User: The site on the toxin Doc from Acidimicrobiaceae mixes greasy helical patches with charged side chains and exposed backbone. How can a minibinder cover the grease while satisfying the polar groups?

Target: MTRYIDLADFLIIAEAVLGIDAKVLARSVRIDLAESALYSPSSSFDGIEFYQGFALKAAVLVMHLVKNHPLPDGNKRSSYVCLREFVHRNNYTWKTGANDEIVSTMIKVASDDITLEELTKWISSRILPA

Starting binder: MSLKLEGIVEALGVKEEIKEKGNLTDDELIELLQRKVNEYDRFMKTPEFDDLSDSDKQIVREIFQDKQVVIELIKDDQ

Model: Each swap in the binder trades among shape, burial and charge. Every structure and every rise, fall or tie in affinity here is computed, not measured. Variants build on the reference, the best design so far.

User: Take E62L+D77V, in binder helix 5. Glu62 pairs with target Arg84 and hydrogen-bonds to Trp94's backbone; Asp77 pairs with target Lys76 and Arg77.

Model: Predicted affinity is far lower, and no reliable pose emerges. Losing salt bridges at both positions may be responsible.

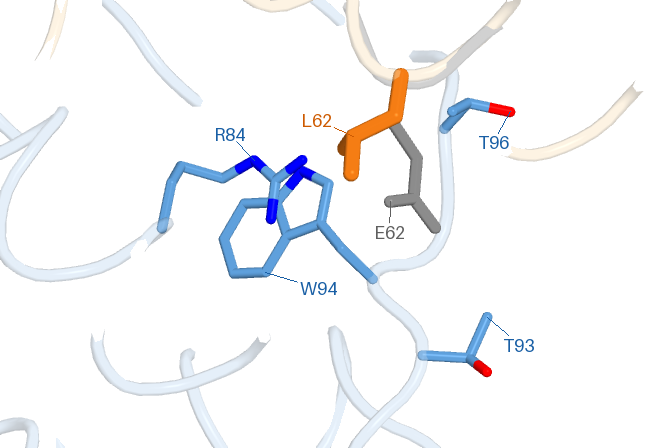
E62L near target Arg84 and Trp94, with the old side chain gray, the new one orange and target residues blue. Only one of the repeated predictions is pictured each time, with dashes for its possible hydrogen bonds; the discussion ignores those that don't recur across predictions.

User: What about I8Y+L24I? Ile8 lies against target Val81, Arg84 and Glu85; loop residue Leu24 bonds backbone to backbone with target Gly19.

Model: Predicted affinity is about the same. Tyr8 retains Val81 and Glu85, and Ile24 keeps the bond, which needs no particular side chain.

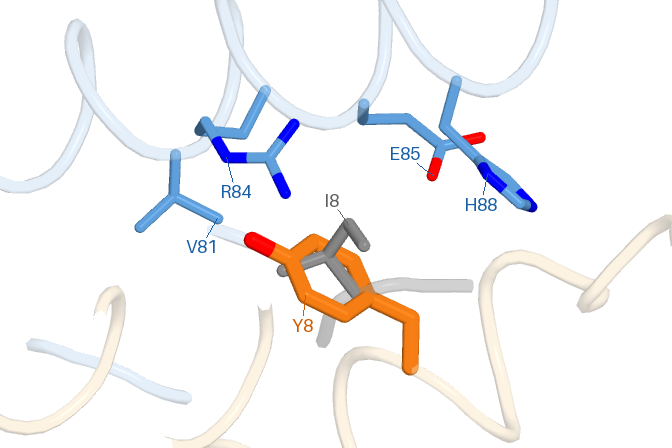
I8Y with target Val81, Arg84 and Glu85.

User: And L5A+D66I? Leu5 rests on target His88; Asp66 bonds to target Tyr80 and pairs with Arg84.

Model: Predicted affinity is higher, making this the reference. Ala5 gains a backbone hydrogen bond to target Glu85, Ile66 leans on Arg84, and binder Gln65 now bonds to Arg84 and Asn99. A smaller residue may let helix 1 settle closer, though neither swap is isolated.

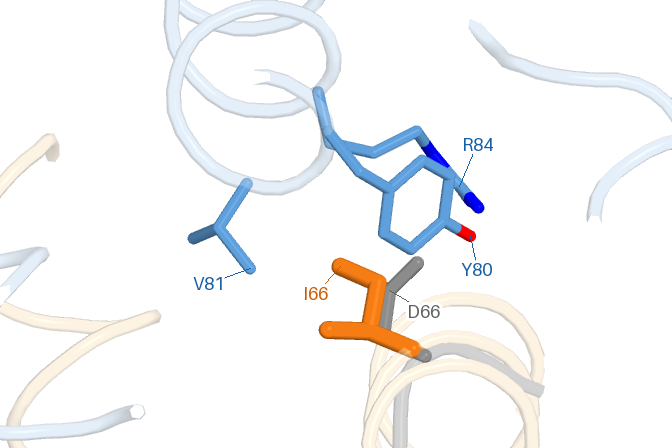
D66I with target Tyr80, Val81 and Arg84.

User: Consider K4R+V9H+L73E. Lys4 grazes target Glu85 and His88, Val9 touches target Ile12 and Ile13, and Leu73 nestles among target Lys76, Arg77, Tyr80, Val103 and Met106.

Model: The complex becomes uncertain, with much lower predicted affinity. Putting polar groups into two greasy contacts is a plausible cause.

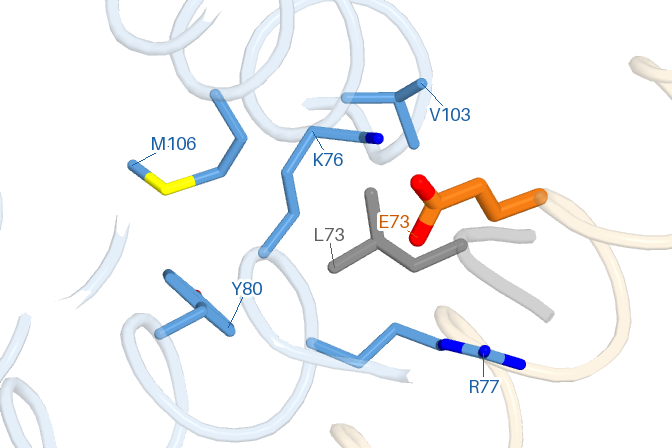
L73E amid target Lys76, Arg77, Tyr80, Val103 and Met106.

User: How about A5V+L73Y? Ala5 sits against target Glu85, and Leu73 occupies that same pocket.

Model: Again predicted affinity is far lower, without a trustworthy pose. Both replacements are bulkier, so either could crowd the interface.

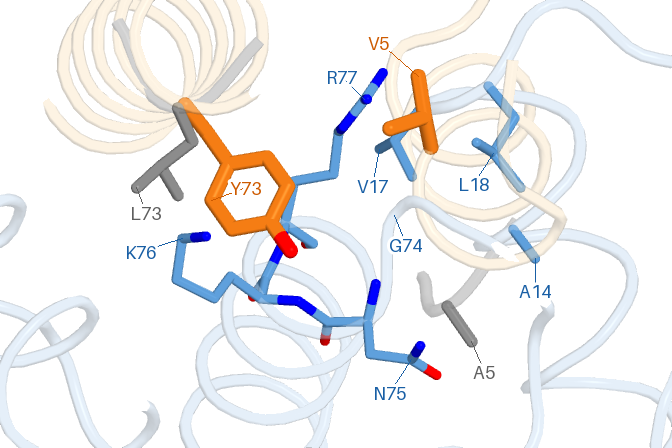
L73Y and A5V with target Val17, Leu18, Lys76 and Arg77.

User: What does V69I+D76V do? Val69 contacts target Tyr80, Asn99 and Ile102; Asp76 pairs with target Lys76 and touches Ile107.

Model: It leaves predicted affinity essentially level. Ile69 additionally reaches target Val103, while Val76 keeps Ile107 but loses the salt bridge. Gain and loss may cancel, or both may be minor.

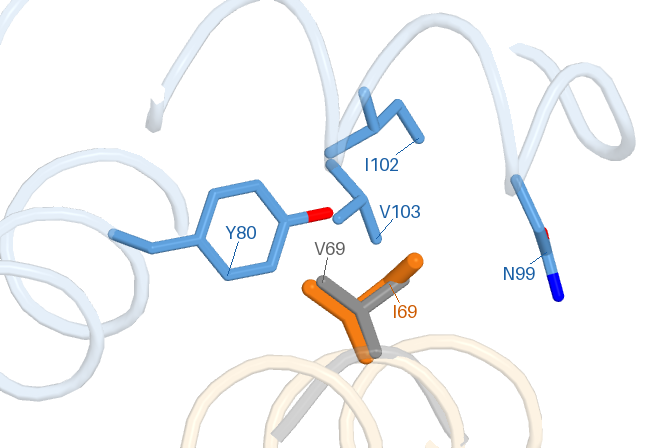
V69I with target Tyr80, Asn99, Ile102 and Val103.

User: And I8T+Q68F+E72D? Ile8 touches target Glu85, Gln68 hydrogen-bonds to target Asn99, and Glu72 lies on target Val103.

Model: Predicted affinity is much lower. Thr8 bonds to Glu85, but Phe68 only brushes Asn99, and Asp72 sits near target Asp100. The lost hydrogen bond and the charge repulsion are likely costs.

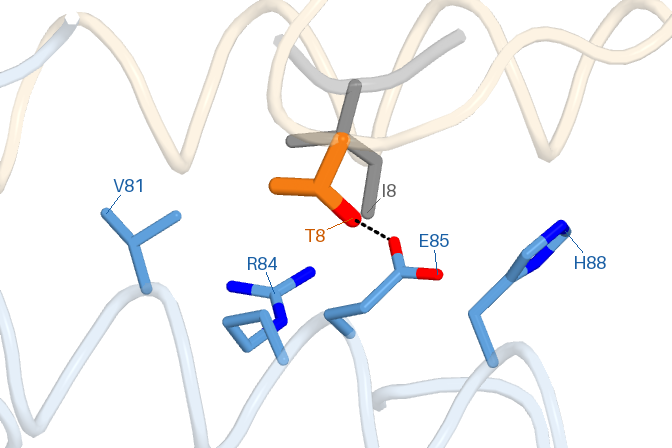
I8T with target Val81, Arg84 and Glu85.

User: Take E62D+D76R. Glu62 engages target Arg84 and Trp94; Asp76 engages target Lys76 and Ile107.

Model: Predicted affinity hardly moves. The shorter Asp62 keeps Arg84 but loses Trp94, and Arg76 retains only Ile107. The salt bridge to Lys76 looks dispensable.

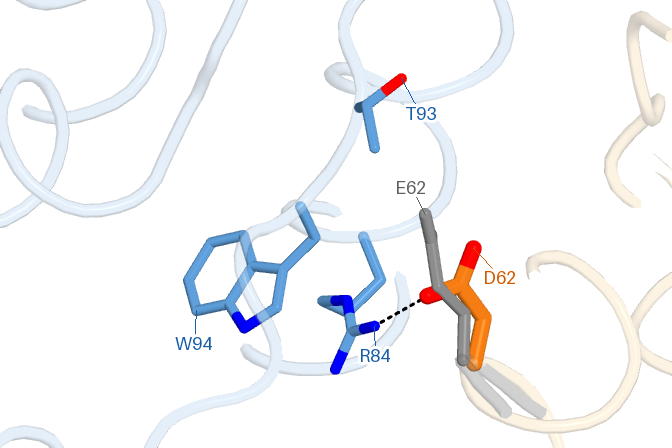
E62D with target Arg84, Thr93 and Trp94.

User: What of K15R+I66D? Lys15 touches target Glu15, and Ile66 rests on target Arg84.

Model: The variant ties the reference in predicted affinity. Arg15 pairs with Glu15, and Asp66 recovers its bonds to Tyr80 and Arg84, while binder Gln65 loses its bonds to Arg84 and Asn99. Arg84 apparently accepts either arrangement.

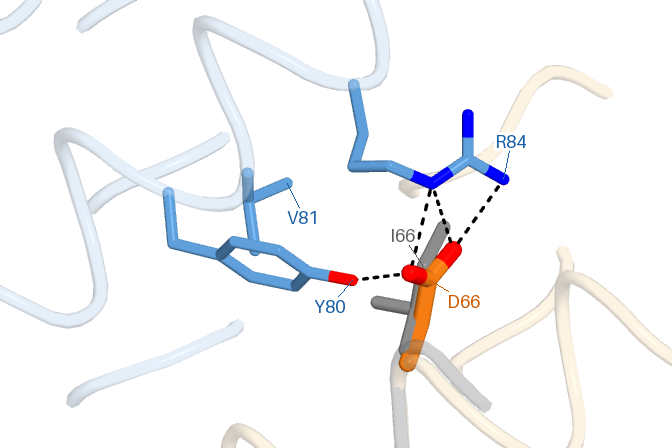
I66D with target Tyr80, Val81 and Arg84.

User: And L24F+D26N+V70P? Leu24 meets target Gly19, Asp26 sits near the like-charged target Asp73, and Val70 touches target Val17.

Model: Predicted affinity is far lower, with no dependable pose. Proline lacks the amide hydrogen that a helix needs, so distortion of helix 5 is my main suspect.

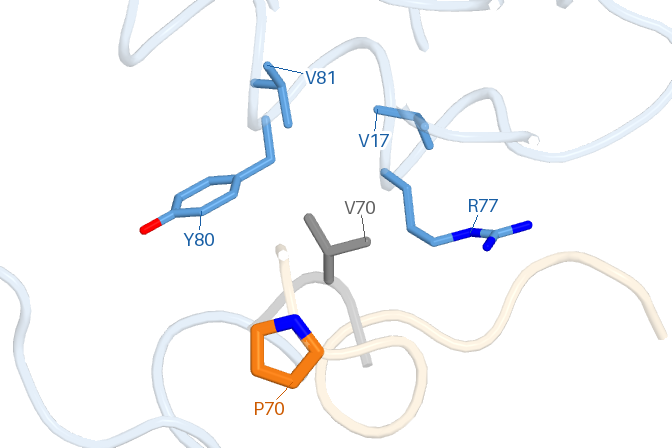
V70P with target Val17, Arg77, Tyr80 and Val81.

User: Consider L29V+E62K+D77I. Leu29 covers target Leu18 and Gly19, Glu62 pairs with target Arg84, and Asp77 with target Lys76 and Arg77.

Model: No convincing pose forms, and predicted affinity is much lower. Lys62 would face a positive arginine, and Ile77 cannot form salt bridges; either could contribute.

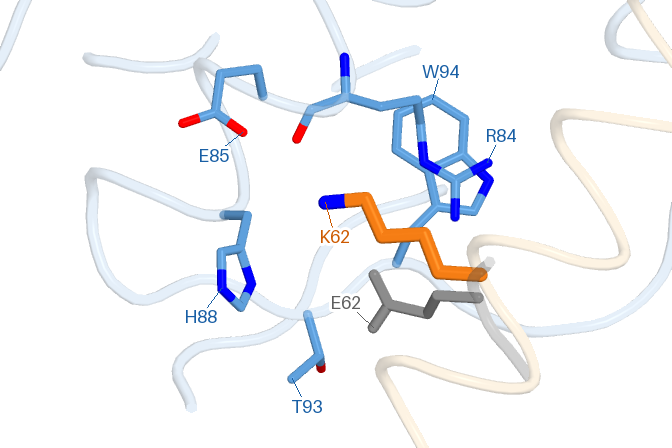
E62K with target Arg84, Glu85 and Trp94.

User: How does I18V+K67A fare? Ile18 touches target Glu15, Gly19, Ile20 and Asp21; Lys67 has no lasting target contact.

Model: Predicted affinity is higher, so both swaps carry forward. Val18 gives up Glu15, Ala67 stays clear of the target, and binder Val70 gains target Arg77. These small shifts do not clearly explain the improvement.

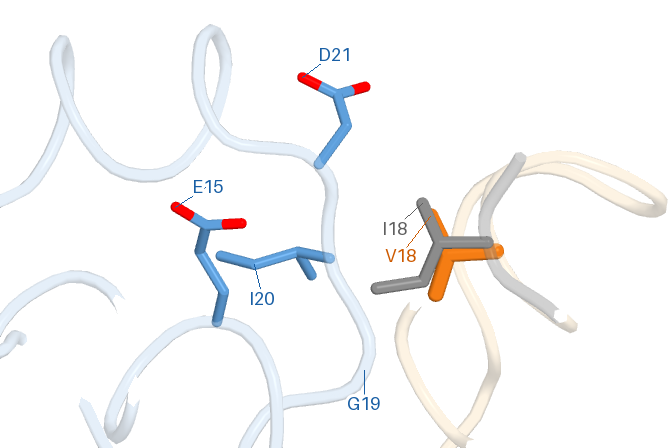
I18V with target Glu15, Gly19, Ile20 and Asp21.

User: What about K4D+V9A+K15R? Lys4 skims target Glu85, Val9 contacts target Ile12, Ile13 and Ala16, and Lys15 skims target Glu15.

Model: This becomes the reference, with higher predicted affinity. Asp4 and Ala9 touch the target only lightly, Arg15 settles on Glu15, and binder Ala5 gains target Ile12. Less bulk may seat helix 1 better, but the credit cannot be divided.

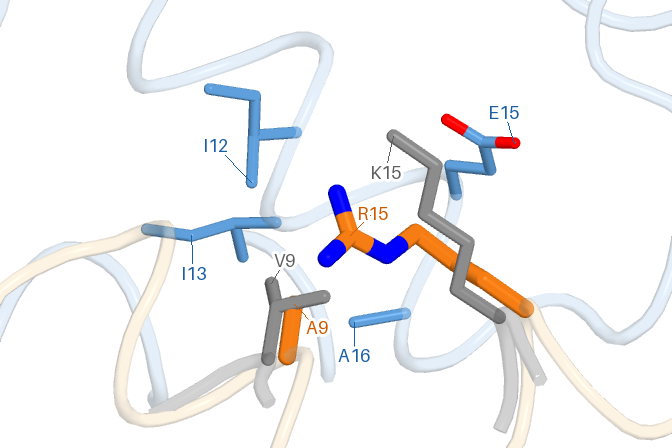
V9A and K15R with target Ile12, Ile13, Glu15 and Ala16.

User: And L3R+L12A? Leu3 lies on target His88; Leu12 grazes target Ala16 and Val17.

Model: Predicted affinity is lower. Arg3 scarcely reaches His88, Ala12 loses contact, and binder Ala5 leaves target Asp9 and Ile12. With binder Asp4 now near target Glu85, helix 1 may have shifted unfavorably.

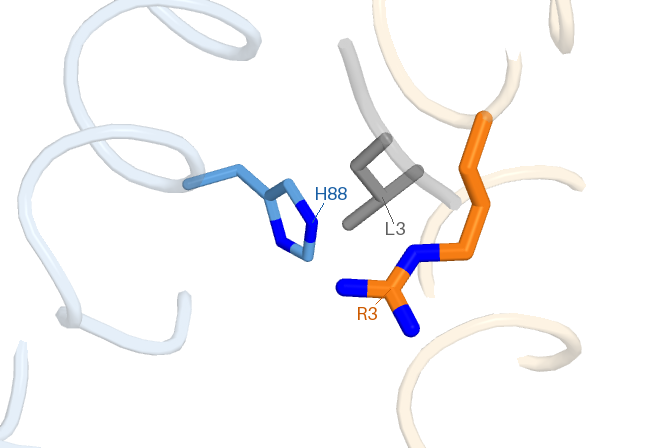
L3R beside target His88.

User: Take L29Y+I66L. Leu29 covers target Leu18 and Gly19, and Ile66 leans on target Arg84.

Model: Predicted affinity is far lower despite new contacts. Tyr29 bonds to the backbone of target Ala16 and Val17, and Leu66 adds Val81. Binder Val70 loses Val17 and Gln65 loses Ile102, suggesting that the ring displaces helix 5.

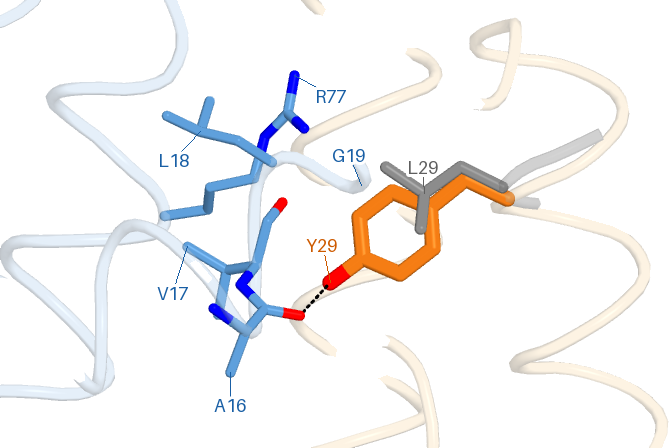
L29Y with target Ala16, Val17, Leu18 and Gly19.

User: What about L3A+E62L+I74V? Leu3 touches target His88, Glu62 holds target Arg84 and Trp94, and Ile74 touches target Arg77.

Model: Predicted affinity is roughly unchanged. Ala3 and Val74 keep their partners, while Leu62 trades its polar bonds for His88. That tolerance points toward D77V as the problem in the first variant, although the background differs.

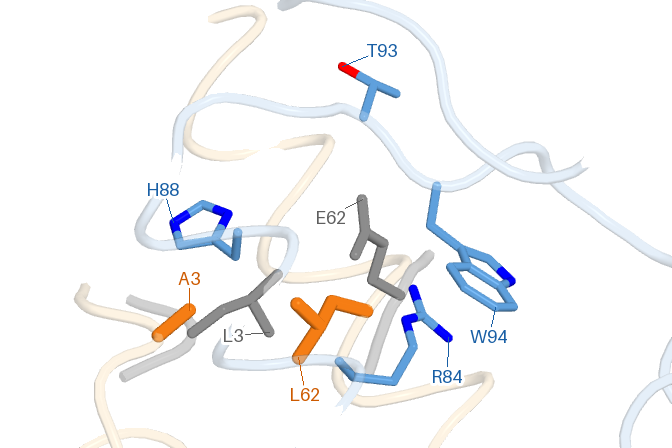
E62L and L3A with target Arg84, His88 and Trp94.

User: And D26F+L29I? Asp26 sits near target Asp73, and Leu29 covers target Leu18 and Gly19.

Model: There is little difference in predicted affinity. Phe26 removes the like-charge pairing but only brushes target Asp73 and Arg77; Ile29 keeps just Gly19. The repulsion may be mild, or its relief offset by lost packing.

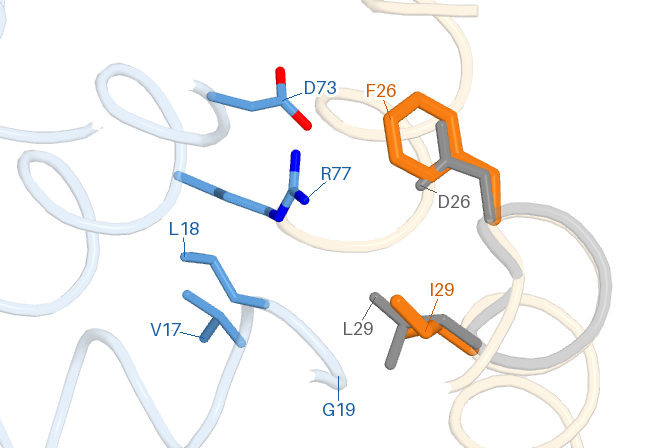
L29I and D26F with target Leu18, Gly19, Asp73 and Arg77.

User: Which design is best overall?

Model: The one carrying K4D+L5A+V9A+K15R+I18V+D66I+K67A, with a confidently modelled interface and far higher predicted affinity than the start.

Final binder: MSLDAEGIAEALGVREEVKEKGNLTDDELIELLQRKVNEYDRFMKTPEFDDLSDSDKQIVREIFQIAQVVIELIKDDQ

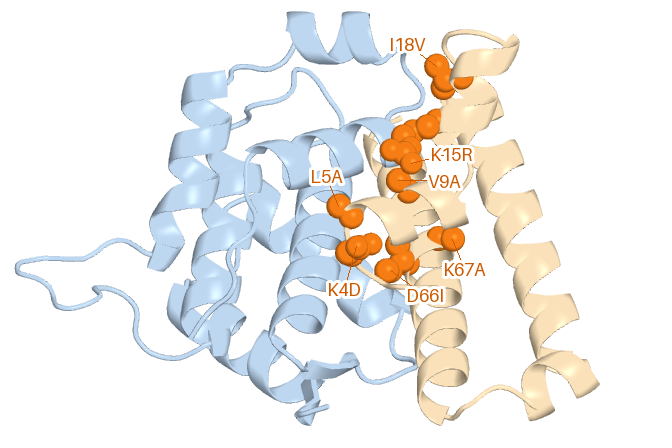
The final complex, with the target pale blue, the binder pale orange and changed side chains as orange spheres.

User: What does this target want from a binder?

Model: The predictions favor helix 5 as the main contact. Keep binder Leu73 in the pocket by target Tyr80, Val103 and Met106, flanked by aliphatic residues at 69, 70 and 74. Keep Asp77 facing target Lys76 and Arg77, and Gln65 and Gln68 bonding to target Asn99. Binder positions 62, 66 and 76 are more forgiving.

Elsewhere in the binder, they favor alanines at 5 and 9, valine at 18, leucine or isoleucine at 29, and the backbone bond from 24 to target Gly19. Avoid charge or an aromatic ring at 73, a hydrophobic residue at 77, tyrosine at 29 and proline within helix 5. Because every variant combines swaps, these remain inferences about individual positions.